Student: Which surface of the target, the ribonuclease P protein component from Membranihabitans, does this nanobody cover?

Target: MNADFHFRKNEKLKDPSAIESLFENGRKVQHYPLLFIYGALPSTAETVEADYRCAFTVSKRKFRKATDRNRIKRLMREAYRLQKHLLYQNLQAQHISQMGIVVLYLGKEIPEYKVIFDSVNRFILKFSKP

Starting nanobody: QVQLQESGGGLVQPGGSLRLSCAASGSPIGINVFGWYRQAPGKQREQVATIILEDMIFYADSVKGRFTISRDNAKNTVYLQMNSLKPEDTAVYYCNALGDGDPDDSQESWGQGTQVTVSS

Predicted starting complex, target first:
């Protein structure tokens, strides 16, 4: 049995129209210092495979240096990457087969990794409840 | 618990303008996400505008170019400037603020609403 039979999608959410739709129509939950905006992906094809996509955003106004923004994005991406398997299990248990997620940093300073990790975990636990 | 109070609703003729205000209280760390929503009779509540931090602003397509969301951090207040109003904008308008997460899905705070009526 090959774990790669499935459409493995480790791709980030990149489609600008999908991102705009999430900001316009998505649900929002805050686990400071992160904001999670999430909802259905725009339908491009009917699929039986799970399709979960994520993007990471840091305000250019709050963080003028690209290196700082990229550092914060890397922290968010790593926290998500290490925990996304639990998210997928929780979503599938709730019969949610598609989700687009935008993760936005709300903090004023470069965060500690543990703080980011814990916020991502709290988002994932939102979906562990029946 | 964040408490929200809307004001500025009323009756206006088509093409007119109104400015809604929403004052927030009860948040020691301030509010990072404000939104305006509306609900017309017999319809679902819909997002009108959202402001995240000071500068990430999003509008529903139906109001782009006519409505402007803004905030005054010193007063912890969000505004909705509504220009070129149409009868289709008639609704109860609700202010929304996002609080920090809790195991419960009830992390949003809502005002009581202010009626906007666009009619000749």
């Amino acid at each position: 049995m090959n774990a790669d039979f499935h459409f493995r999608k480790n791709e980030k959410l990149k489609d600008p129209s999908a991102i705009e739709s999430l900001f316009e129509n998505g649900r929002k939950v805050q686990h400071y210092p992160l904001l999670f905006i999430y909802g259905a992906l725009p339908s491009t094809a009917e699929t039986v495979e799970a399709d979960y996509r994520c993007a990471f955003t840091v305000s250019k106004r709050k963080f003028r240096k690209a290196t700082d923004r990229n550092r914060i994005k890397r922290l968010m991406r790593e926290a998500y990457r290490l925990q996304k398997h639990l998210l997928y299990q929780n979503l599938q248990a709730q019969h949610i087969s598609q989700m687009g997620i935008v993760v936005l940093y709300l903090g004023k300073e470069i965060p500690e990794y543990k703080v980011i990790f814990d916020s991502v975990n709290r988002f994932i636990l939102k979906f562990s409840k029946p | 618990q964040v408490q929200l109070q809307e004001s500025g609703g009323g009756l206006v003729q088509p093409g007119g303008s109104l400015r809604l205000s929403c004052a927030a209280s009860g948040s020691p760390i301030g509010i990072n996400v404000f939104g305006w929503y509306r609900q017309a009779p017999g319809k679902q509540r819909e997002q009108v505008a959202t402001i995240i931090l000071e500068d990430m602003i999003f509008y529903a397509d139906s109001v782009k170019g006519r409505f402007t969301i803004s905030r005054d951090n010193a007063k912890n207040t969000v505004y909705l400037q509504m220009n070129s109003l149409k009868p289709e904008d008639t609704a109860v308008y609700y202010c929304n603020a996002l609080g920090d997460g809790d195991p419960d899905d009830s992390q949003e705070s809502w005002g009581q609403g202010t009626q906007v009526t666009v009619s000749s």

Tutor: It covers a hydrophobic patch of target F23, L35, L104 and L106, bordered by polar and charged residues such as E24, K28, Q30, R61 and K126. Numbering is sequential along each chain, with no antibody scheme. All structures and binding changes here are computed, not measured.

Student: Each step substitutes binder residues in the parent sequence, the best so far. How does V33→A in CDR1 rank against it?

Tutor: The parent is predicted to bind far more strongly. V33 rests against target L35, and with alanine the model finds no reliable pose. The lost methyl groups probably help seat the nanobody.

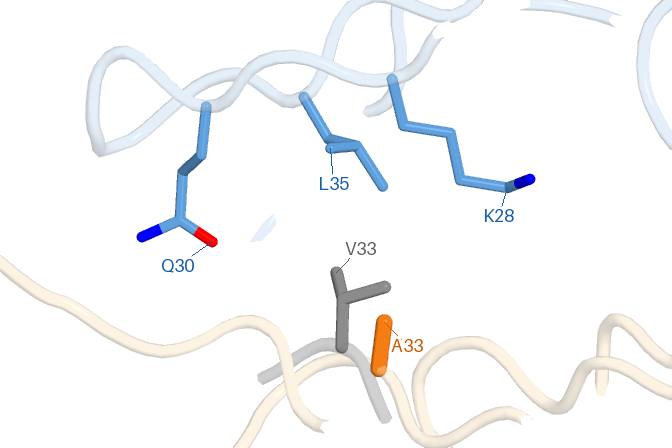
V33→A near target K28, Q30 and L35, with the old side chain gray, the new one orange and target residues blue. The close-ups each come from a single predicted structure, whose polar contacts are dashed; the text follows the consensus of the predictions, so the two can differ.

Student: Should I52→L/F58→W in CDR2 go into affinity maturation?

Tutor: No, predicted binding falls sharply. I52 touches target F23, L35 and L104, whereas leucine misses F23. Tryptophan keeps F58's contact with F23 and reaches E20 and E24, but binder K64 loses its salt bridge to E24. Either substitution could be responsible.

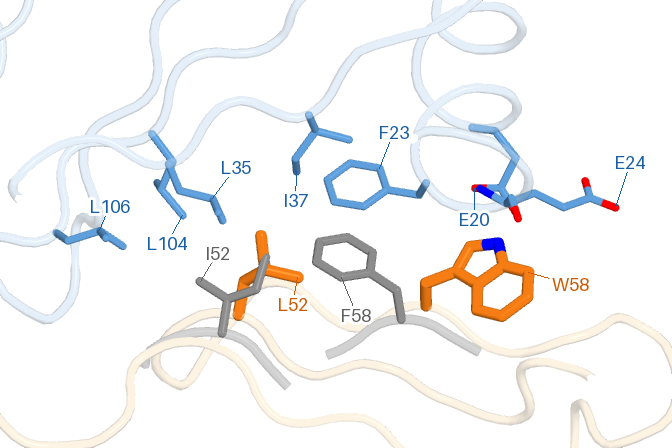
I52→L/F58→W with target E20, F23, E24, L35 and L104.

Student: Does V33→N strengthen or weaken the complex?

Tutor: It weakens it greatly in the model. Asparagine only grazes target K28 and L35. A polar amide seems a poor replacement for valine against a leucine.

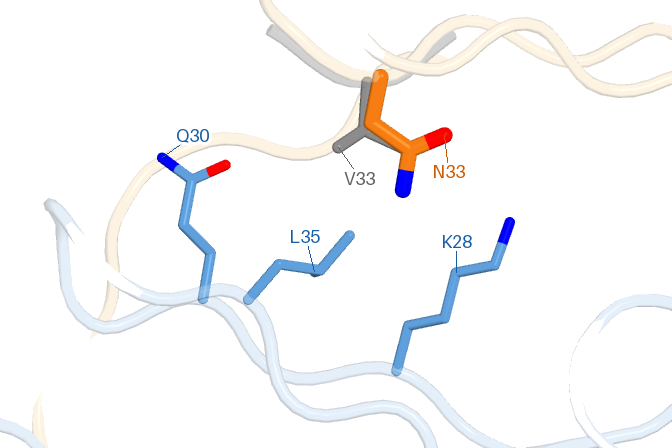
V33→N with target K28, Q30 and L35.

Student: What does D104→Y in CDR3 do to the association?

Tutor: It is predicted to strengthen it. Aspartate hardly reaches target K129, while tyrosine lies against both L125 and K129. The ring plausibly covers the leucine and the lysine's hydrocarbon stem. This becomes the parent sequence.

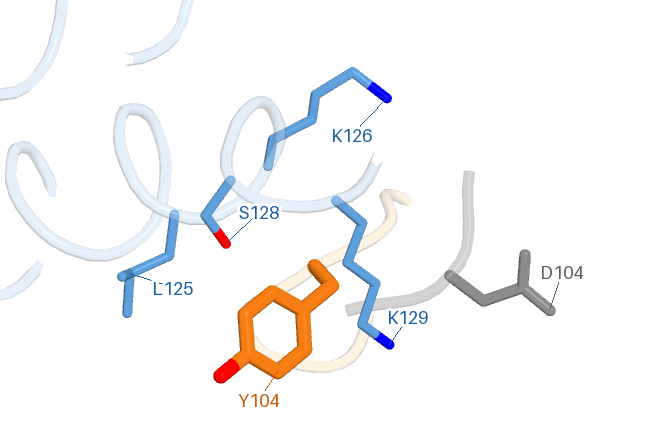
D104→Y with target L125 and K129, the old binder laid onto the new pose.

Student: Is the interaction likely to be reinforced by P103→E/Y104→D?

Tutor: No, it is likely undermined. P103's light touch on target R122, L125 and K126 disappears, as does the tyrosine's packing. Undoing the previous gain may suffice to explain this, so the glutamate's share is unclear.

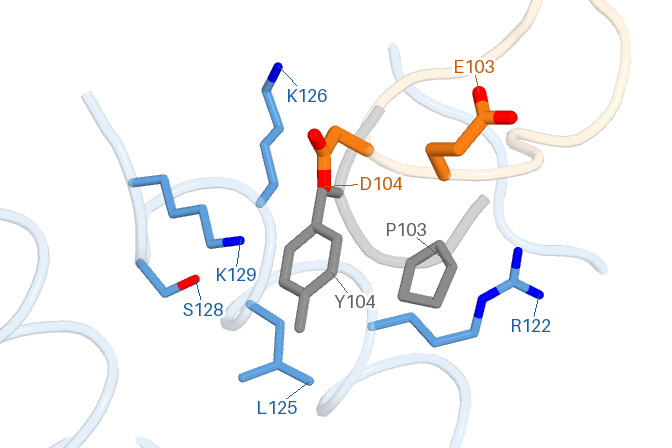
P103→E/Y104→D with target R122, L125, K126 and K129.

Student: Does the D55→Q variant in CDR2 bind more tightly than the parent?

Tutor: No, computed binding is weaker. Glutamine keeps aspartate's hydrogen bond to target S59 and contact with R61, and even adds a hydrogen bond to R61. Losing a negative charge beside the basic R61 and K62 may outweigh that.

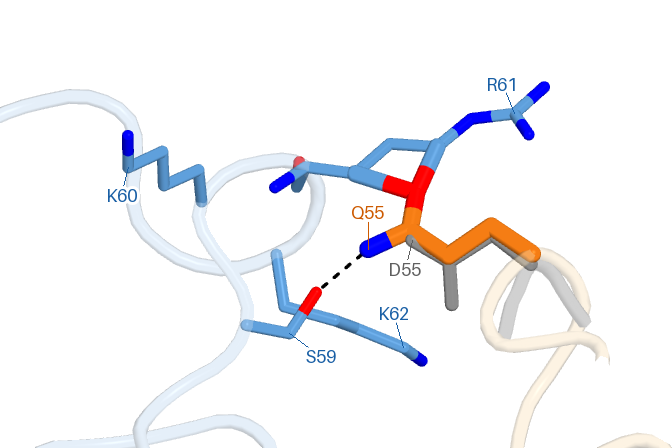
D55→Q with target S59, R61 and K62.

Student: Which ranks higher, V33→T/D100→L or the parent?

Tutor: The parent, by a wide predicted margin. Threonine only brushes target L35. In CDR3, leucine still touches target Y32 but cannot make D100's hydrogen bonds to Q30 and the Y32 backbone. Both losses could matter.

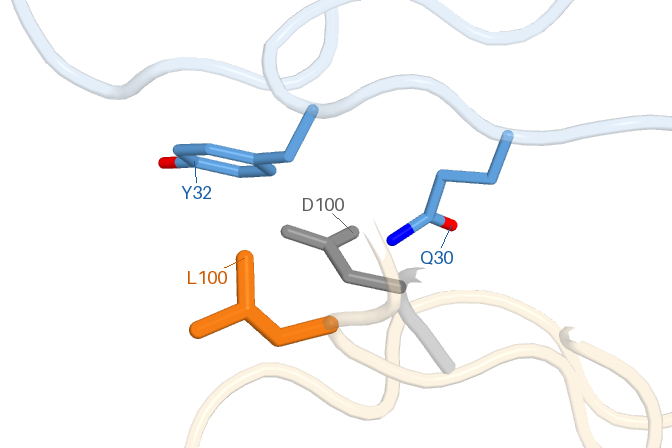
D100→L with target Q30 and Y32, the old binder laid onto the new pose.

Student: Is S106→W in CDR3 worth including in maturation?

Tutor: No, it is expected to undermine binding badly. Serine touches target V29, and tryptophan adds K28, Y38 and K126. However, binder I52 loses target L104, and binder D100 no longer lies against Y32. The bulk may push the nanobody out of register.

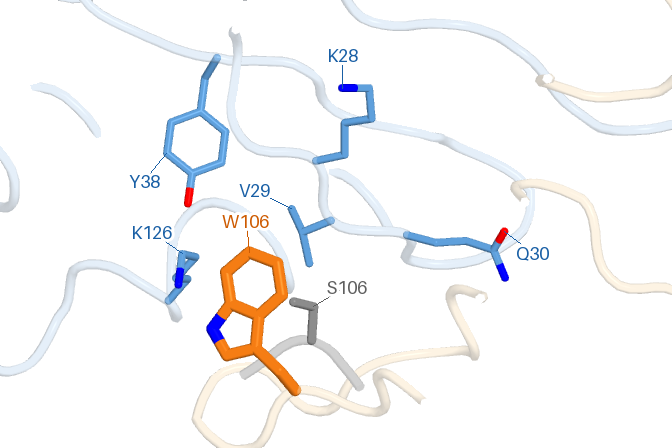
S106→W with target K28, V29, Y38 and K126.

Student: Is the complex stronger or weaker with I52→T/D55→T?

Tutor: Much weaker by prediction, with no trustworthy pose from which to read new contacts. Threonine brings a hydroxyl to the hydrophobic patch at position 52 and removes the charge near target R61 at position 55. Either might be costly.

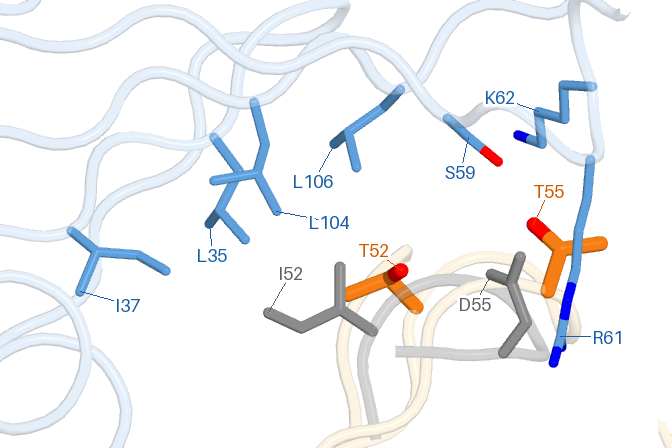
I52→T/D55→T with target L35, S59, R61 and L104.

Student: Does L53→Y in CDR2 weaken or strengthen the association?

Tutor: It weakens the modelled association severely. Tyrosine retains leucine's contacts with target K62 and L106 and adds hydrogen bonds to the backbone of L106 and G107. Binder E54 also gains a salt bridge to K62. These contacts do not explain the drop.

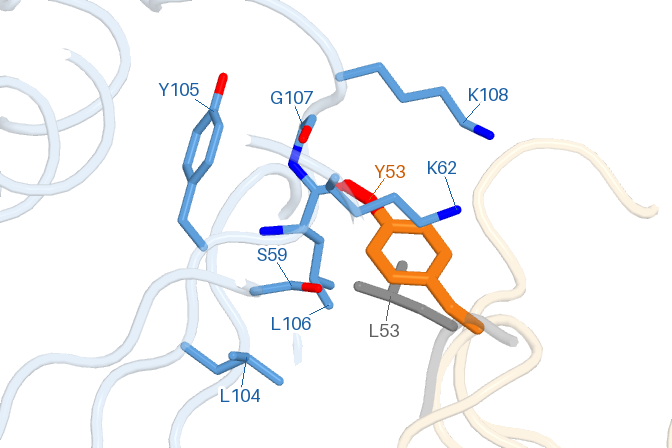
L53→Y with target K62, L106 and G107.

Student: Would G101→E/S106→V in CDR3 reinforce the interaction?

Tutor: No, the prediction is far worse. G101's backbone hydrogen bond to target R122 and S106's contact with V29 both vanish, and neither new residue holds on to the target. Binder I52 again loses target L104. This loop may need small residues at these positions.

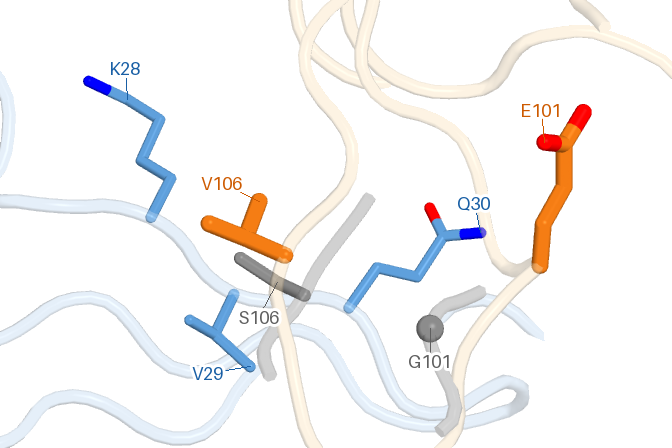
G101→E/S106→V with target K28, V29 and Q30.

Student: Does G99→L/D105→E, also in CDR3, give tighter binding?

Tutor: Yes, it is predicted to bind more tightly and becomes the parent sequence. Leucine, like glycine, only skims target Q30, and glutamate gives up D105's salt bridge to K126. Meanwhile, the binder's framework Q47 trades a backbone hydrogen bond with target E24 for bonds with N25 and G26. A shifted fit may be the benefit, but neither substitution can be credited alone.

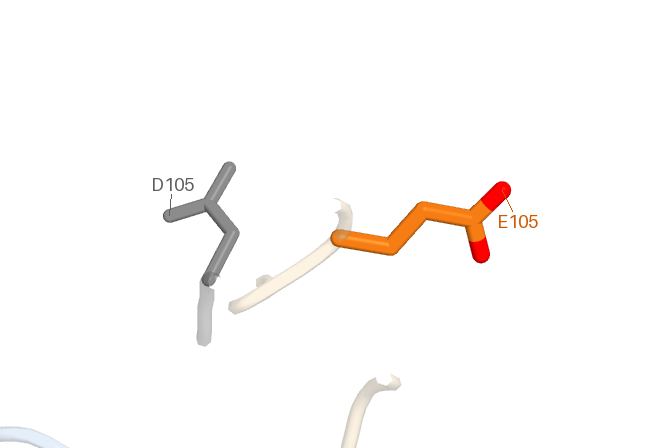
D105→E, with the old binder laid onto the new pose and no target residue close enough to draw.

Student: How does I52→V/F58→Y compare with this parent?

Tutor: The parent appears stronger in the model. Valine keeps target L35 but loses F23 and L104, while tyrosine touches F23 as phenylalanine does. Binder Q47 also releases N25 and G26. The shorter side chain at 52 is a plausible cause, though it is not isolated.

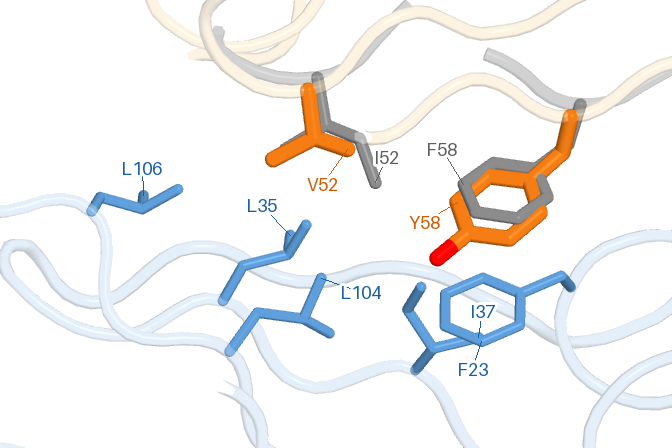
I52→V/F58→Y with target F23, L35 and L104.

Student: Should maturation include N32→T/D100→F?

Tutor: No, predicted binding suffers heavily. In CDR1, threonine exchanges N32's contact with target L106 for a hydrogen bond to Q30. Phenylalanine touches Y32 but forfeits D100's hydrogen bonds, as leucine does. That suggests those bonds matter, although both D100 variants carry a second substitution.

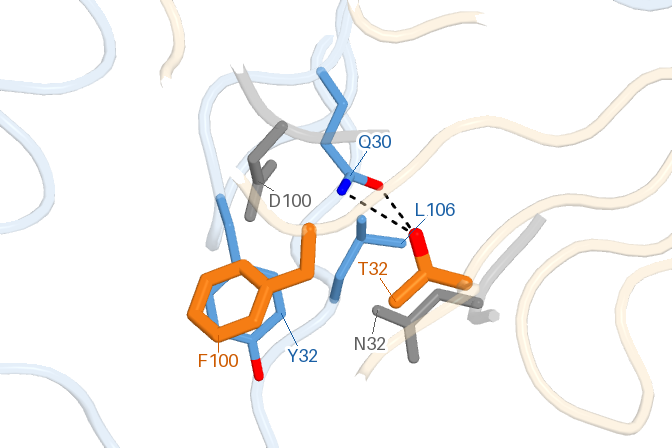
N32→T/D100→F with target Q30, Y32 and L106, the old binder laid onto the new pose.

Student: Does I57→T/L98→P strengthen or weaken the complex?

Tutor: It strengthens the predicted complex, and both are kept. Position 57 in CDR2 has no lasting target contact either way. In CDR3, proline keeps L98's contact with target K28 but loses Q30. Elsewhere, binder N32 gains a hydrogen bond to Q30, D100 reaches H31, and D55 swaps its S59 hydrogen bond for a salt bridge with R61. Proline may favorably constrain the loop, but threonine could contribute too.

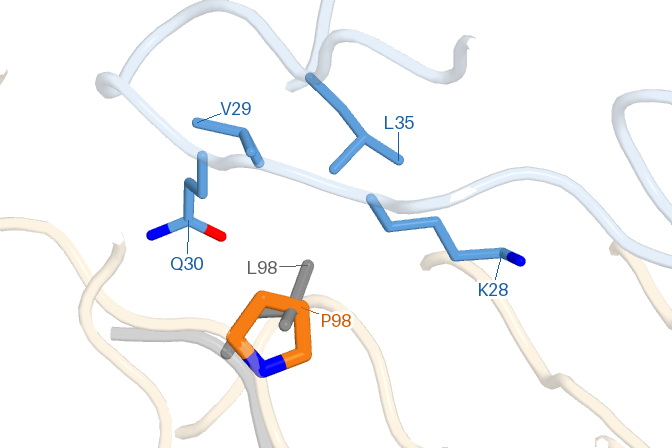
L98→P with target K28 and Q30.

Student: Which design is best overall?

Tutor: The one carrying I57→T/L98→P/G99→L/D104→Y/D105→E. It is predicted to bind far better than the start, with a confidently modelled interface.

Final nanobody: QVQLQESGGGLVQPGGSLRLSCAASGSPIGINVFGWYRQAPGKQREQVATIILEDMTFYADSVKGRFTISRDNAKNTVYLQMNSLKPEDTAVYYCNAPLDGDPYESQESWGQGTQVTVSS

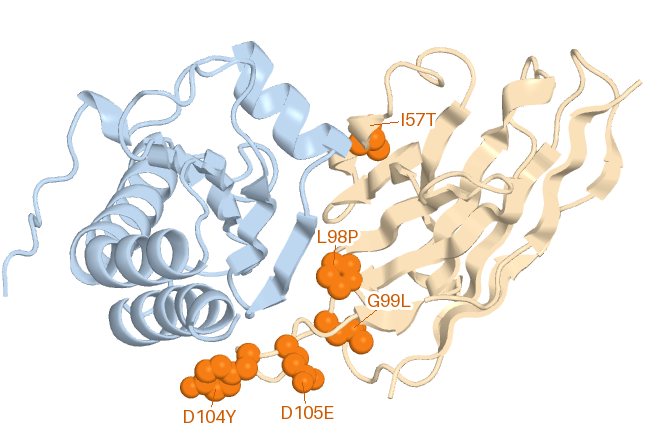
The final complex, with the target pale blue, the binder pale orange and side chains that differ from the start as orange spheres.

Student: So what does this target want from a binder?

Tutor: The predictions favor closely fitted hydrophobic side chains on the central patch: binder V33 against target L35, I52 against F23, L35 and L104, L53 against L106, and F58 against F23. Around it, they favor an acidic residue at binder 55 beside target R61, aspartate at 100 bonding to Q30 and Y32, and an aromatic ring at 104 over L125 and K129. Framework Q47 and K64 supply further polar contacts, while P98, L99, E105 and T57 are supported only in their pairs.

The predictions argue against a smaller or polar residue at binder 33, removing the charge at 55, and large aromatics at 53 or 106, even when they add contacts. Replacing I52, D100 or G101 also looks risky, though that evidence comes only from paired substitutions.